A binder for this site on the hydrogenase maturation protease of a Thermoplasmata archaeon has to meet a largely helical surface where aliphatic and aromatic side chains lie among acidic and other polar groups. Shielding the former from water is generally favorable, whereas burying the latter is costly unless they find partners. The structures and effects reported here are computed predictions, and real binding may differ.

Target sequence: MKKIGVIGVGNPLRRDDGIGVFLLKKLIDRKYGLPAGIEYIDGGTGYLNLIHDLDRFDIVVFIDAVDFNGKPGDSKIFEYEDIKSKKINFSSSSHGEDIVQVIDFSKSVDMLPERVVFFGVQPKDVSFGDTFSDELSTKSDVLIDDLICYLKKLVDDI

Starting minibinder, 63 residues: MTPGEPNIRLFLRVEELIRQGDEGWREALRRFRATHTLSPADERVMRAIEAAARRLAAEKARQ

The two are predicted to dock like this:
Amino acid sequence: MKKIGVIGVGNPLRRDDGIGVFLLKKLIDRKYGLPAGIEYIDGGTGYLNLIHDLDRFDIVVFIDAVDFNGKPGDSKIFEYEDIKSKKINFSSSSHGEDIVQVIDFSKSVDMLPERVVFFGVQPKDVSFGDTFSDELSTKSDVLIDDLICYLKKLVDDI
Amino acid sequence: MTPGEPNIRLFLRVEELIRQGDEGWREALRRFRATHTLSPADERVMRAIEAAARRLAAEKARQ
């Protein structure tokens, strides 16, 4: 069956930019209610290693802080193709430019997964610090529930 | 970050050489292999770069 990888990315030392890694770790800690057949990866800030992770799966879901002109704490699900068609402005403030470069490279060398999806969270503050903005802190439980709901739907639809 | 890892920069240089019609892209690839030690995972990426380069060069030649 299709192999699914979920990769949390971002910098926990840059406040809201750590949300992807945080949510990924919360998924792992959530022992039940998760769909089977998903591998969970803490991607951190090591974007160059992502080429190997992209090659291992048919479907990759990135959890990342993304400036899509939403309200802080909003989430949006979009695909790599939405970025390439300019439907989504993928801001460099959340490592997005580095990740897109790796995905572009993977595509150019014929190693691109069947689908590359982003579960993007709109950040408020990515300055130095190890705490989230109030907006993201308040939304954390809703975000994890939305992410789980999405992952269940993803597995059901394949 | 890891010494010897095939990377985006290698591919972008090779792609530019091909776009310019500069056959030096073959030597750039051979030299990278001669000067770096590749893990098995890096070897897979390196082979993918080489295959993509050959495909791009063949496409360029048909124009």

Initially, Ile8 and Phe11 in binder helix 1 together cover target Val102, Phe105, Ser108 and Val109. From helix 3, Val45, Ala48, Ile49 and Ala52 meet target Ile51, Phe105, Val109 and Met111, while Asp42 hydrogen-bonds to target His52 and Arg44 forms a salt bridge with target Asp55. All replacements are in the binder, and each mutant is compared with the parent sequence, meaning the best design up to that point.

The mutant combining p.Val45Ile, p.Ala52Arg and p.Arg55Met is predicted to bind more weakly. In helix 3, it enlarges the side chain against target Ile51 and Phe105, puts a charge beside target Val109 and removes one near target Asp110. Crowding is plausible, but its placement is too uncertain to establish new contacts.

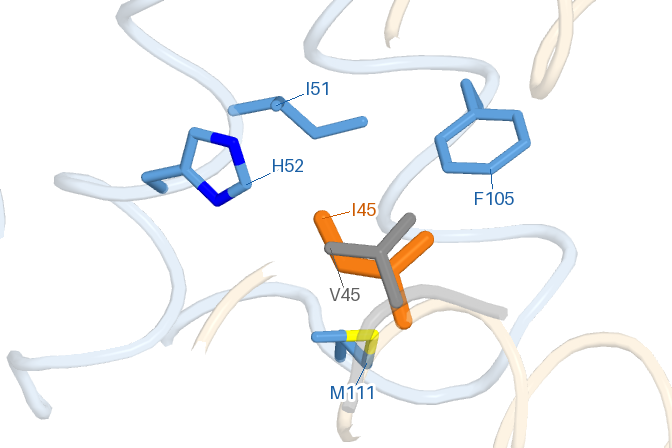
The p.Val45Ile site, with the old side chain gray, the new one orange and target Ile51, His52, Phe105 and Met111 blue. The close-ups each come from a single predicted structure, whose polar contacts are dashed; the discussion ignores those that don't recur across predictions.

Together, p.Ile8Ser and p.Ala41Asn are predicted to impair binding greatly. Binder Ile8 rests against target Val102 and Phe105, whereas Ala41 in helix 3 only grazes target His52. No reliable arrangement emerges, perhaps because a small, polar serine cannot cover that hydrophobic surface.

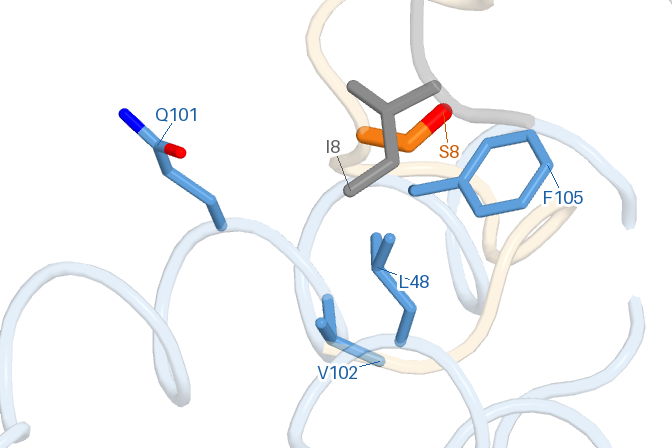
Replacement p.Ile8Ser, overlaid on the parent pose, near target Val102 and Phe105.

With p.Asp42Ala and p.Arg55Ser, the mutant is inferior by the score. Alanine cannot keep the side-chain hydrogen bond to target His52, and serine shortens a residue that skims target Ser108, Val109 and Asp110. Either loss could matter, and the new geometry is unresolved.

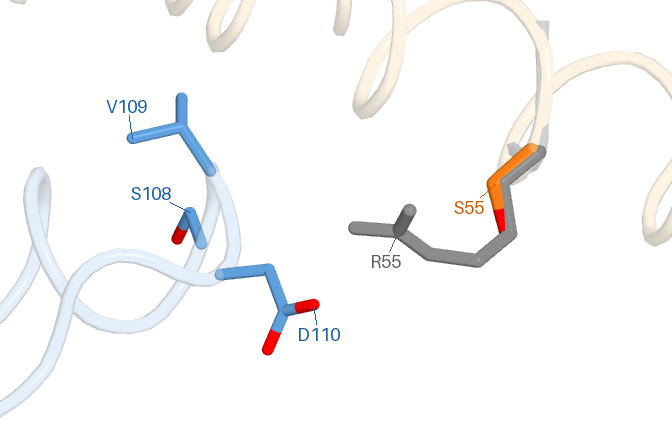
Replacement p.Arg55Ser, overlaid on the parent pose, near target Ser108, Val109 and Asp110.

A mutant carrying p.Phe11Met, p.Ala41Glu and p.Arg55Gln is predicted to bind far more weakly. Its contacts cannot be assigned. A flexible chain replaces the ring lying against target Phe105, Ser108 and Val109, while the two peripheral replacements make the binder more negative, which may also suit this acidic site poorly.

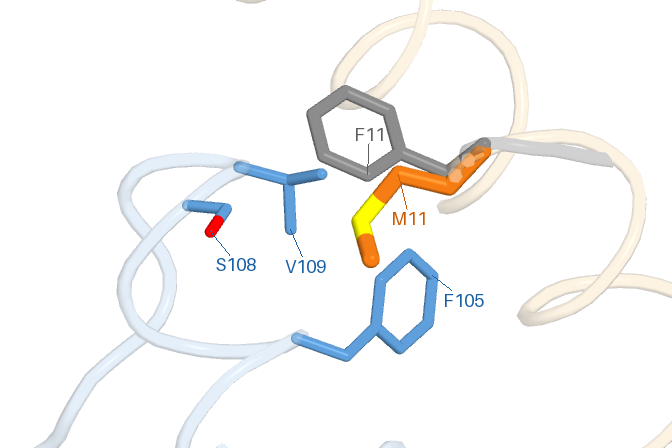
Replacement p.Phe11Met, superposed on the parent pose, beside target Phe105, Ser108 and Val109.

The pair p.Asp42Thr and p.Arg55Glu is predicted to impair binding. Threonine may not reproduce the aspartate's hydrogen bond to target His52, and glutamate may repel target Asp110. Without a dependable model of the complex, both remain inferences.

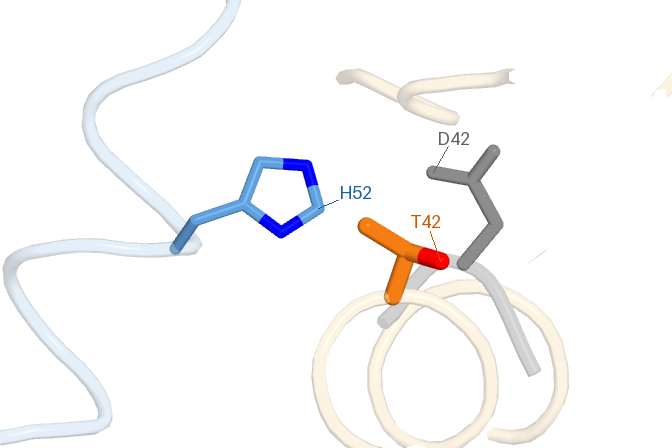
Replacement p.Asp42Thr beside target His52.

Combining p.Glu5Met and p.Arg55Val gives a mutant that is markedly inferior by the score. Binder Glu5, in a loop, merely brushes target Leu48 and Asn49, and Arg55 is similarly peripheral. Such light contacts explain neither the size of the decline nor the mutant's uncertain placement.

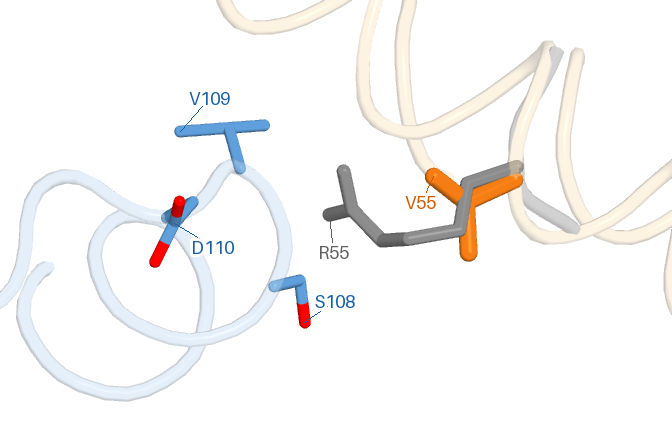
Replacement p.Arg55Val, overlaid on the parent pose, near target Ser108, Val109 and Asp110.

Replacements p.Phe11Met and p.Val45Leu are predicted to impair binding severely. Both original residues lean on target Phe105, and the mutant has no well-defined position. Since methionine and leucine are also nonpolar, shape probably matters here as well as hydrophobicity.

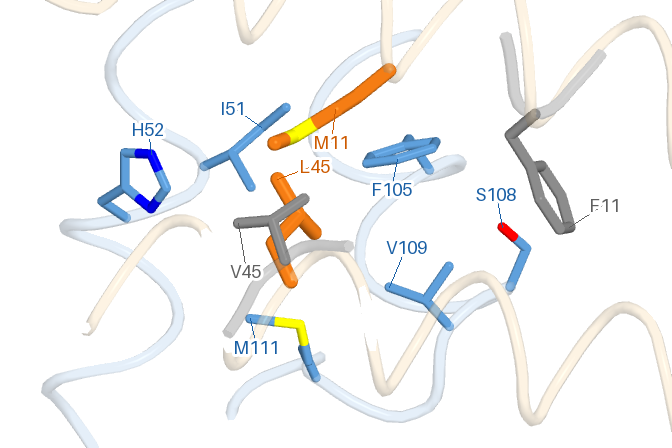
Replacements p.Phe11Met and p.Val45Leu among target Ile51, Phe105, Val109 and Met111.

The p.Ala48Arg and p.Ile49Lys mutant is predicted to bind much more weakly. In the parent sequence, Ala48 sits against target Val109 and Met111, and Ile49 against target Phe105. The new contacts are unknown, but long, charged side chains would presumably be costly to bury there.

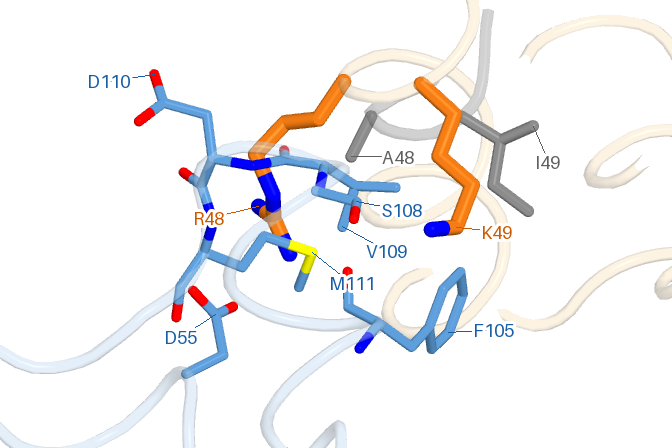
Replacements p.Ala48Arg and p.Ile49Lys, superposed on the parent pose, facing target Phe105, Val109 and Met111.

By the score, the mutant with p.Phe11Val and p.Arg44Phe is far inferior. It gives up both the ring against target Phe105 and the salt bridge to target Asp55, and cannot be positioned reliably. The two losses cannot be weighed separately.

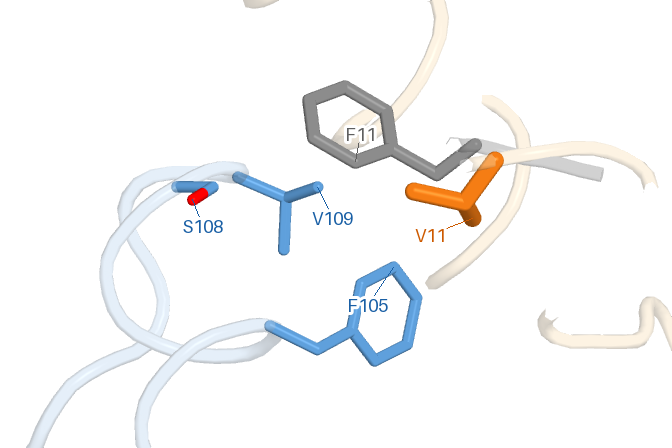
Replacement p.Phe11Val, overlaid on the parent pose, beside target Phe105, Ser108 and Val109.

Introducing p.Arg44Lys, p.Ala48Trp and p.Ile49Trp is predicted to impair binding greatly. Lysine retains the charge that pairs with target Asp55, but the tryptophans add considerable bulk opposite target Phe105, Val109 and Met111. They may hold helix 3 away, although the model is too doubtful to confirm it.

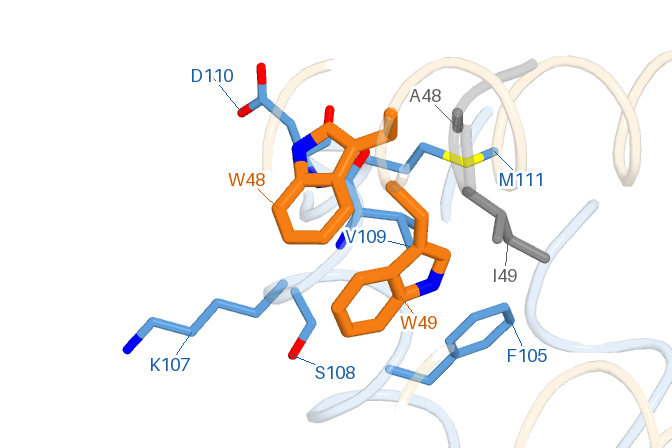
Replacements p.Ala48Trp and p.Ile49Trp, superposed on the parent pose, facing target Phe105, Val109 and Met111.

With p.Asp42Ala and p.Ala48Val, the binder is predicted to bind far more weakly. It loses the hydrogen-bonding partner of target His52 and has no settled orientation. The decline exceeds that of the earlier p.Asp42Ala mutant, hinting that even valine fits poorly against target Val109 and Met111.

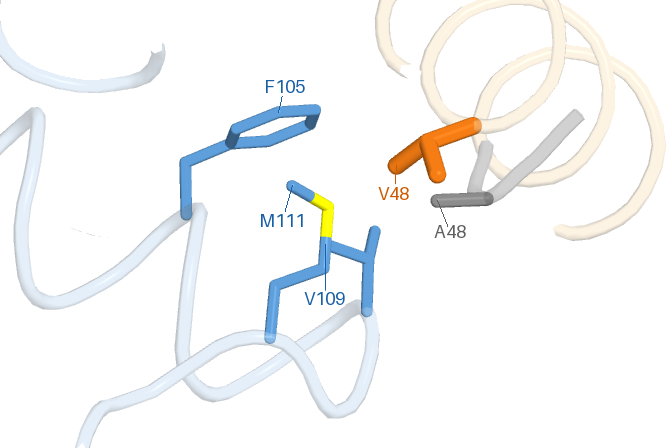
Replacement p.Ala48Val beside target Phe105, Val109 and Met111.

The mutant combining p.Gly4Pro, p.Phe11Tyr and p.Ala41Arg is predicted to bind far more tightly and becomes the parent sequence. Tyrosine preserves the ring's contacts with target Phe105, Ser108 and Val109, and arginine lies against target His52, which alanine only grazed. In the loop, proline brushes target Leu48 and Gln101 where glycine had no lasting contact, and the unchanged Glu5 settles against target Leu48 and Ile51. A stiffer loop and fuller packing may both contribute, but no single replacement can be credited.

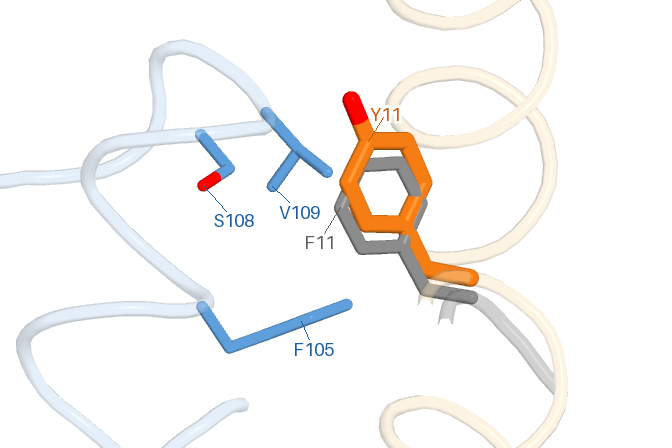
Replacement p.Phe11Tyr beside target Phe105, Ser108 and Val109.

On this background, p.Arg41Gln and p.Asp42Gln yield a mutant that is greatly inferior by the score. Binder Arg41 rests on target His52, which Asp42 now touches only lightly. Neutralizing both may disturb this polar region, though the resulting contacts are undetermined.

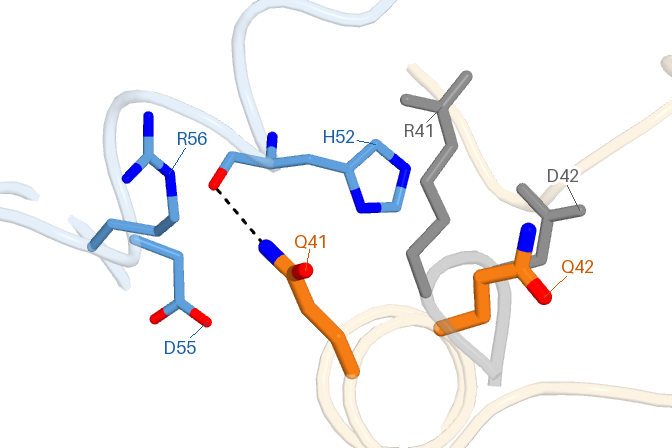
Replacements p.Arg41Gln and p.Asp42Gln near target His52, Asp55 and Arg56.

Together, p.Asp42Pro, p.Arg44Glu and p.Arg55Trp are predicted to impair binding severely. In this parent sequence, Arg44 and Arg55 form salt bridges with target Asp55 and Asp110, respectively. Neither new residue can do so, and proline may distort helix 3. No trustworthy complex results.

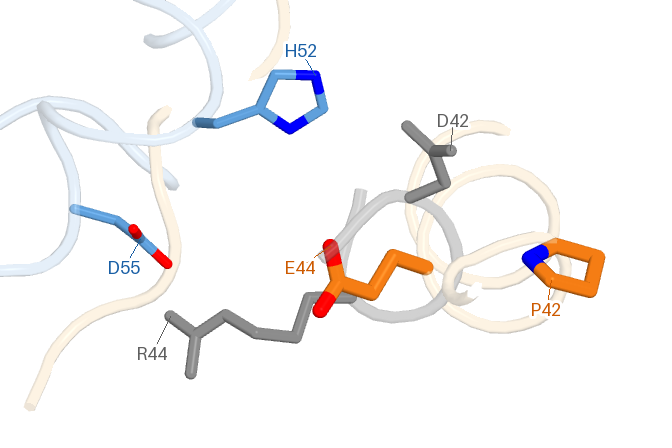
Replacements p.Asp42Pro and p.Arg44Glu, overlaid on the parent pose, near target His52 and Asp55.

The p.Pro4Lys and p.Glu5Asp mutant is far superior by the score and is carried forward as the parent sequence. Lysine makes no persistent contact, and the shorter aspartate only skims target Tyr47, Leu48 and Ile51. Elsewhere, binder Arg41 gains a hydrogen bond to target Asn49. The altered loop may let the helices seat better, but its own diminished contacts do not explain the gain.

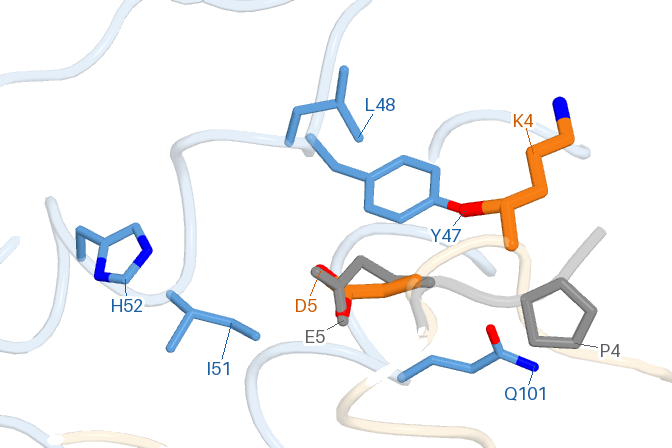
Replacements p.Pro4Lys and p.Glu5Asp with target Tyr47, Leu48, Ile51 and Gln101.

A mutant carrying p.Tyr11Val and p.Arg41His is predicted to bind much more weakly. It lacks both the ring against target Phe105 and the arginine that reaches target Asn49 and His52. Its placement is doubtful, as with every earlier mutant without an aromatic residue at binder position 11.

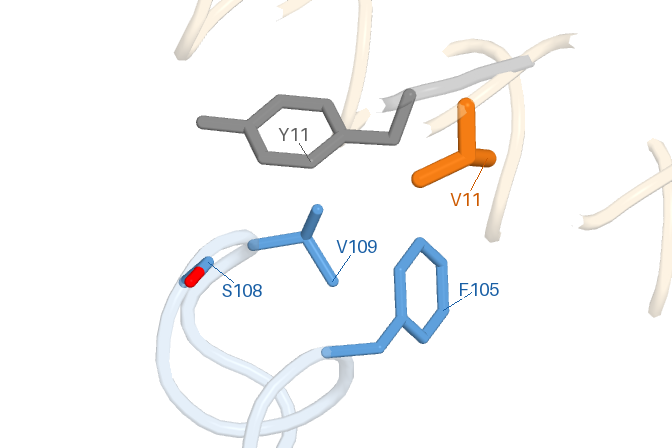
Replacement p.Tyr11Val, superposed on the parent pose, beside target Phe105, Ser108 and Val109.

The pair p.Arg13Glu and p.Arg41Ala leaves predicted binding essentially unchanged, and the parent sequence is retained. Position 13 in binder helix 1 has no consistent target contact with either side chain. Alanine at position 41 still meets target His52 but loses the hydrogen bond to target Asn49, suggesting that this bond is dispensable.

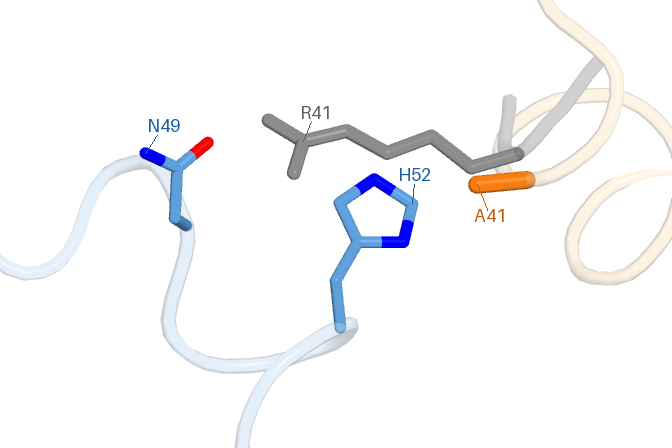
Replacement p.Arg41Ala near target Asn49 and His52.

Replacements p.Ile8Tyr and p.Ala52Val are predicted to impair binding greatly. Binder Ile8 nestles among target Ile51, Val102 and Phe105, and Ala52 abuts target Val109. The larger side chains may overfill these spaces, though their actual arrangement is unclear.

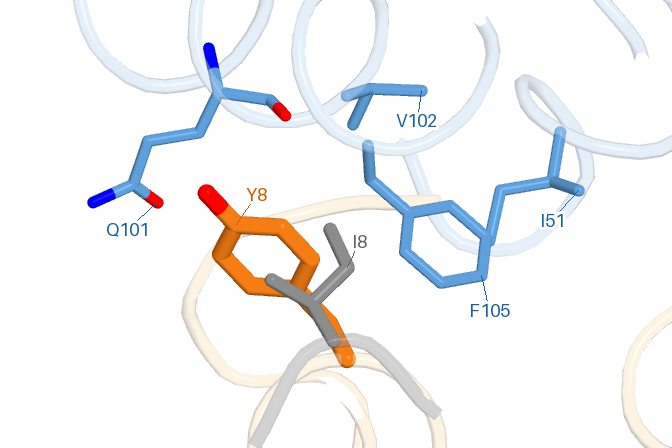
Replacement p.Ile8Tyr, overlaid on the parent pose, among target Ile51, Val102 and Phe105.

With p.Pro3Phe, p.Ala48Val and p.Arg55Lys, the mutant is far inferior by the score. Pro3 in the binder loop only grazes target Gln101, and Arg55 is again peripheral, whereas Ala48 sits directly against target Val109 and Met111. Crowding by valine is once more plausible, but it is not tested alone and the modelled complex is unreliable.

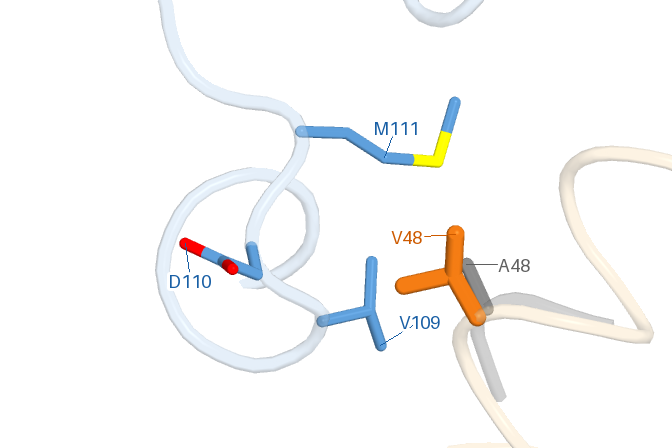
Replacement p.Ala48Val, superposed on the parent pose, near target Val109, Asp110 and Met111.

The best design overall carries p.Gly4Lys, p.Glu5Asp, p.Phe11Tyr and p.Ala41Arg relative to the start. It is predicted to bind far more tightly than the starting minibinder, and its interface is modelled with confidence.

Final sequence: MTPKDPNIRLYLRVEELIRQGDEGWREALRRFRATHTLSPRDERVMRAIEAAARRLAAEKARQ

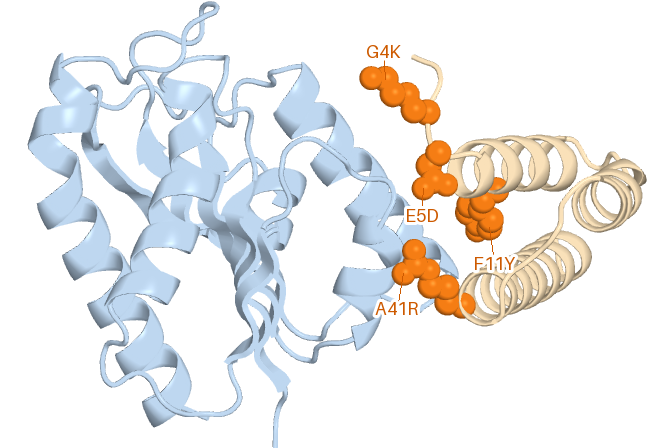
The final complex, with the target pale blue, the binder pale orange and the side chains that differ from the start as orange spheres.

The predictions favor a binder that fits closely over the hydrophobic surface formed by target Ile51, Val102, Phe105, Val109 and Met111. Binder helix 1 supplies a branched aliphatic residue, Ile8, and an aromatic ring at position 11, tyrosine in the best design. Helix 3 supplies the moderately sized Val45 and Ile49 and the small Ala48 and Ala52. Beside this core, the favored design keeps Asp42 to hydrogen-bond with target His52 and Arg44 to pair with target Asp55. Binder position 41 appears to accept either arginine or alanine, and the loop fares best with Lys4 and Asp5 together, despite their scant contact with the target.

The predictions disfavor mutants that remove the ring at binder position 11, put polar or charged groups into the hydrophobic core, or enlarge its aliphatic residues. Every mutant replacing binder Asp42, Arg44 or the peripheral Arg55 is also inferior by the score. Because all mutants carry more than one replacement, these preferences are inferred from combinations and do not establish a requirement at any single position.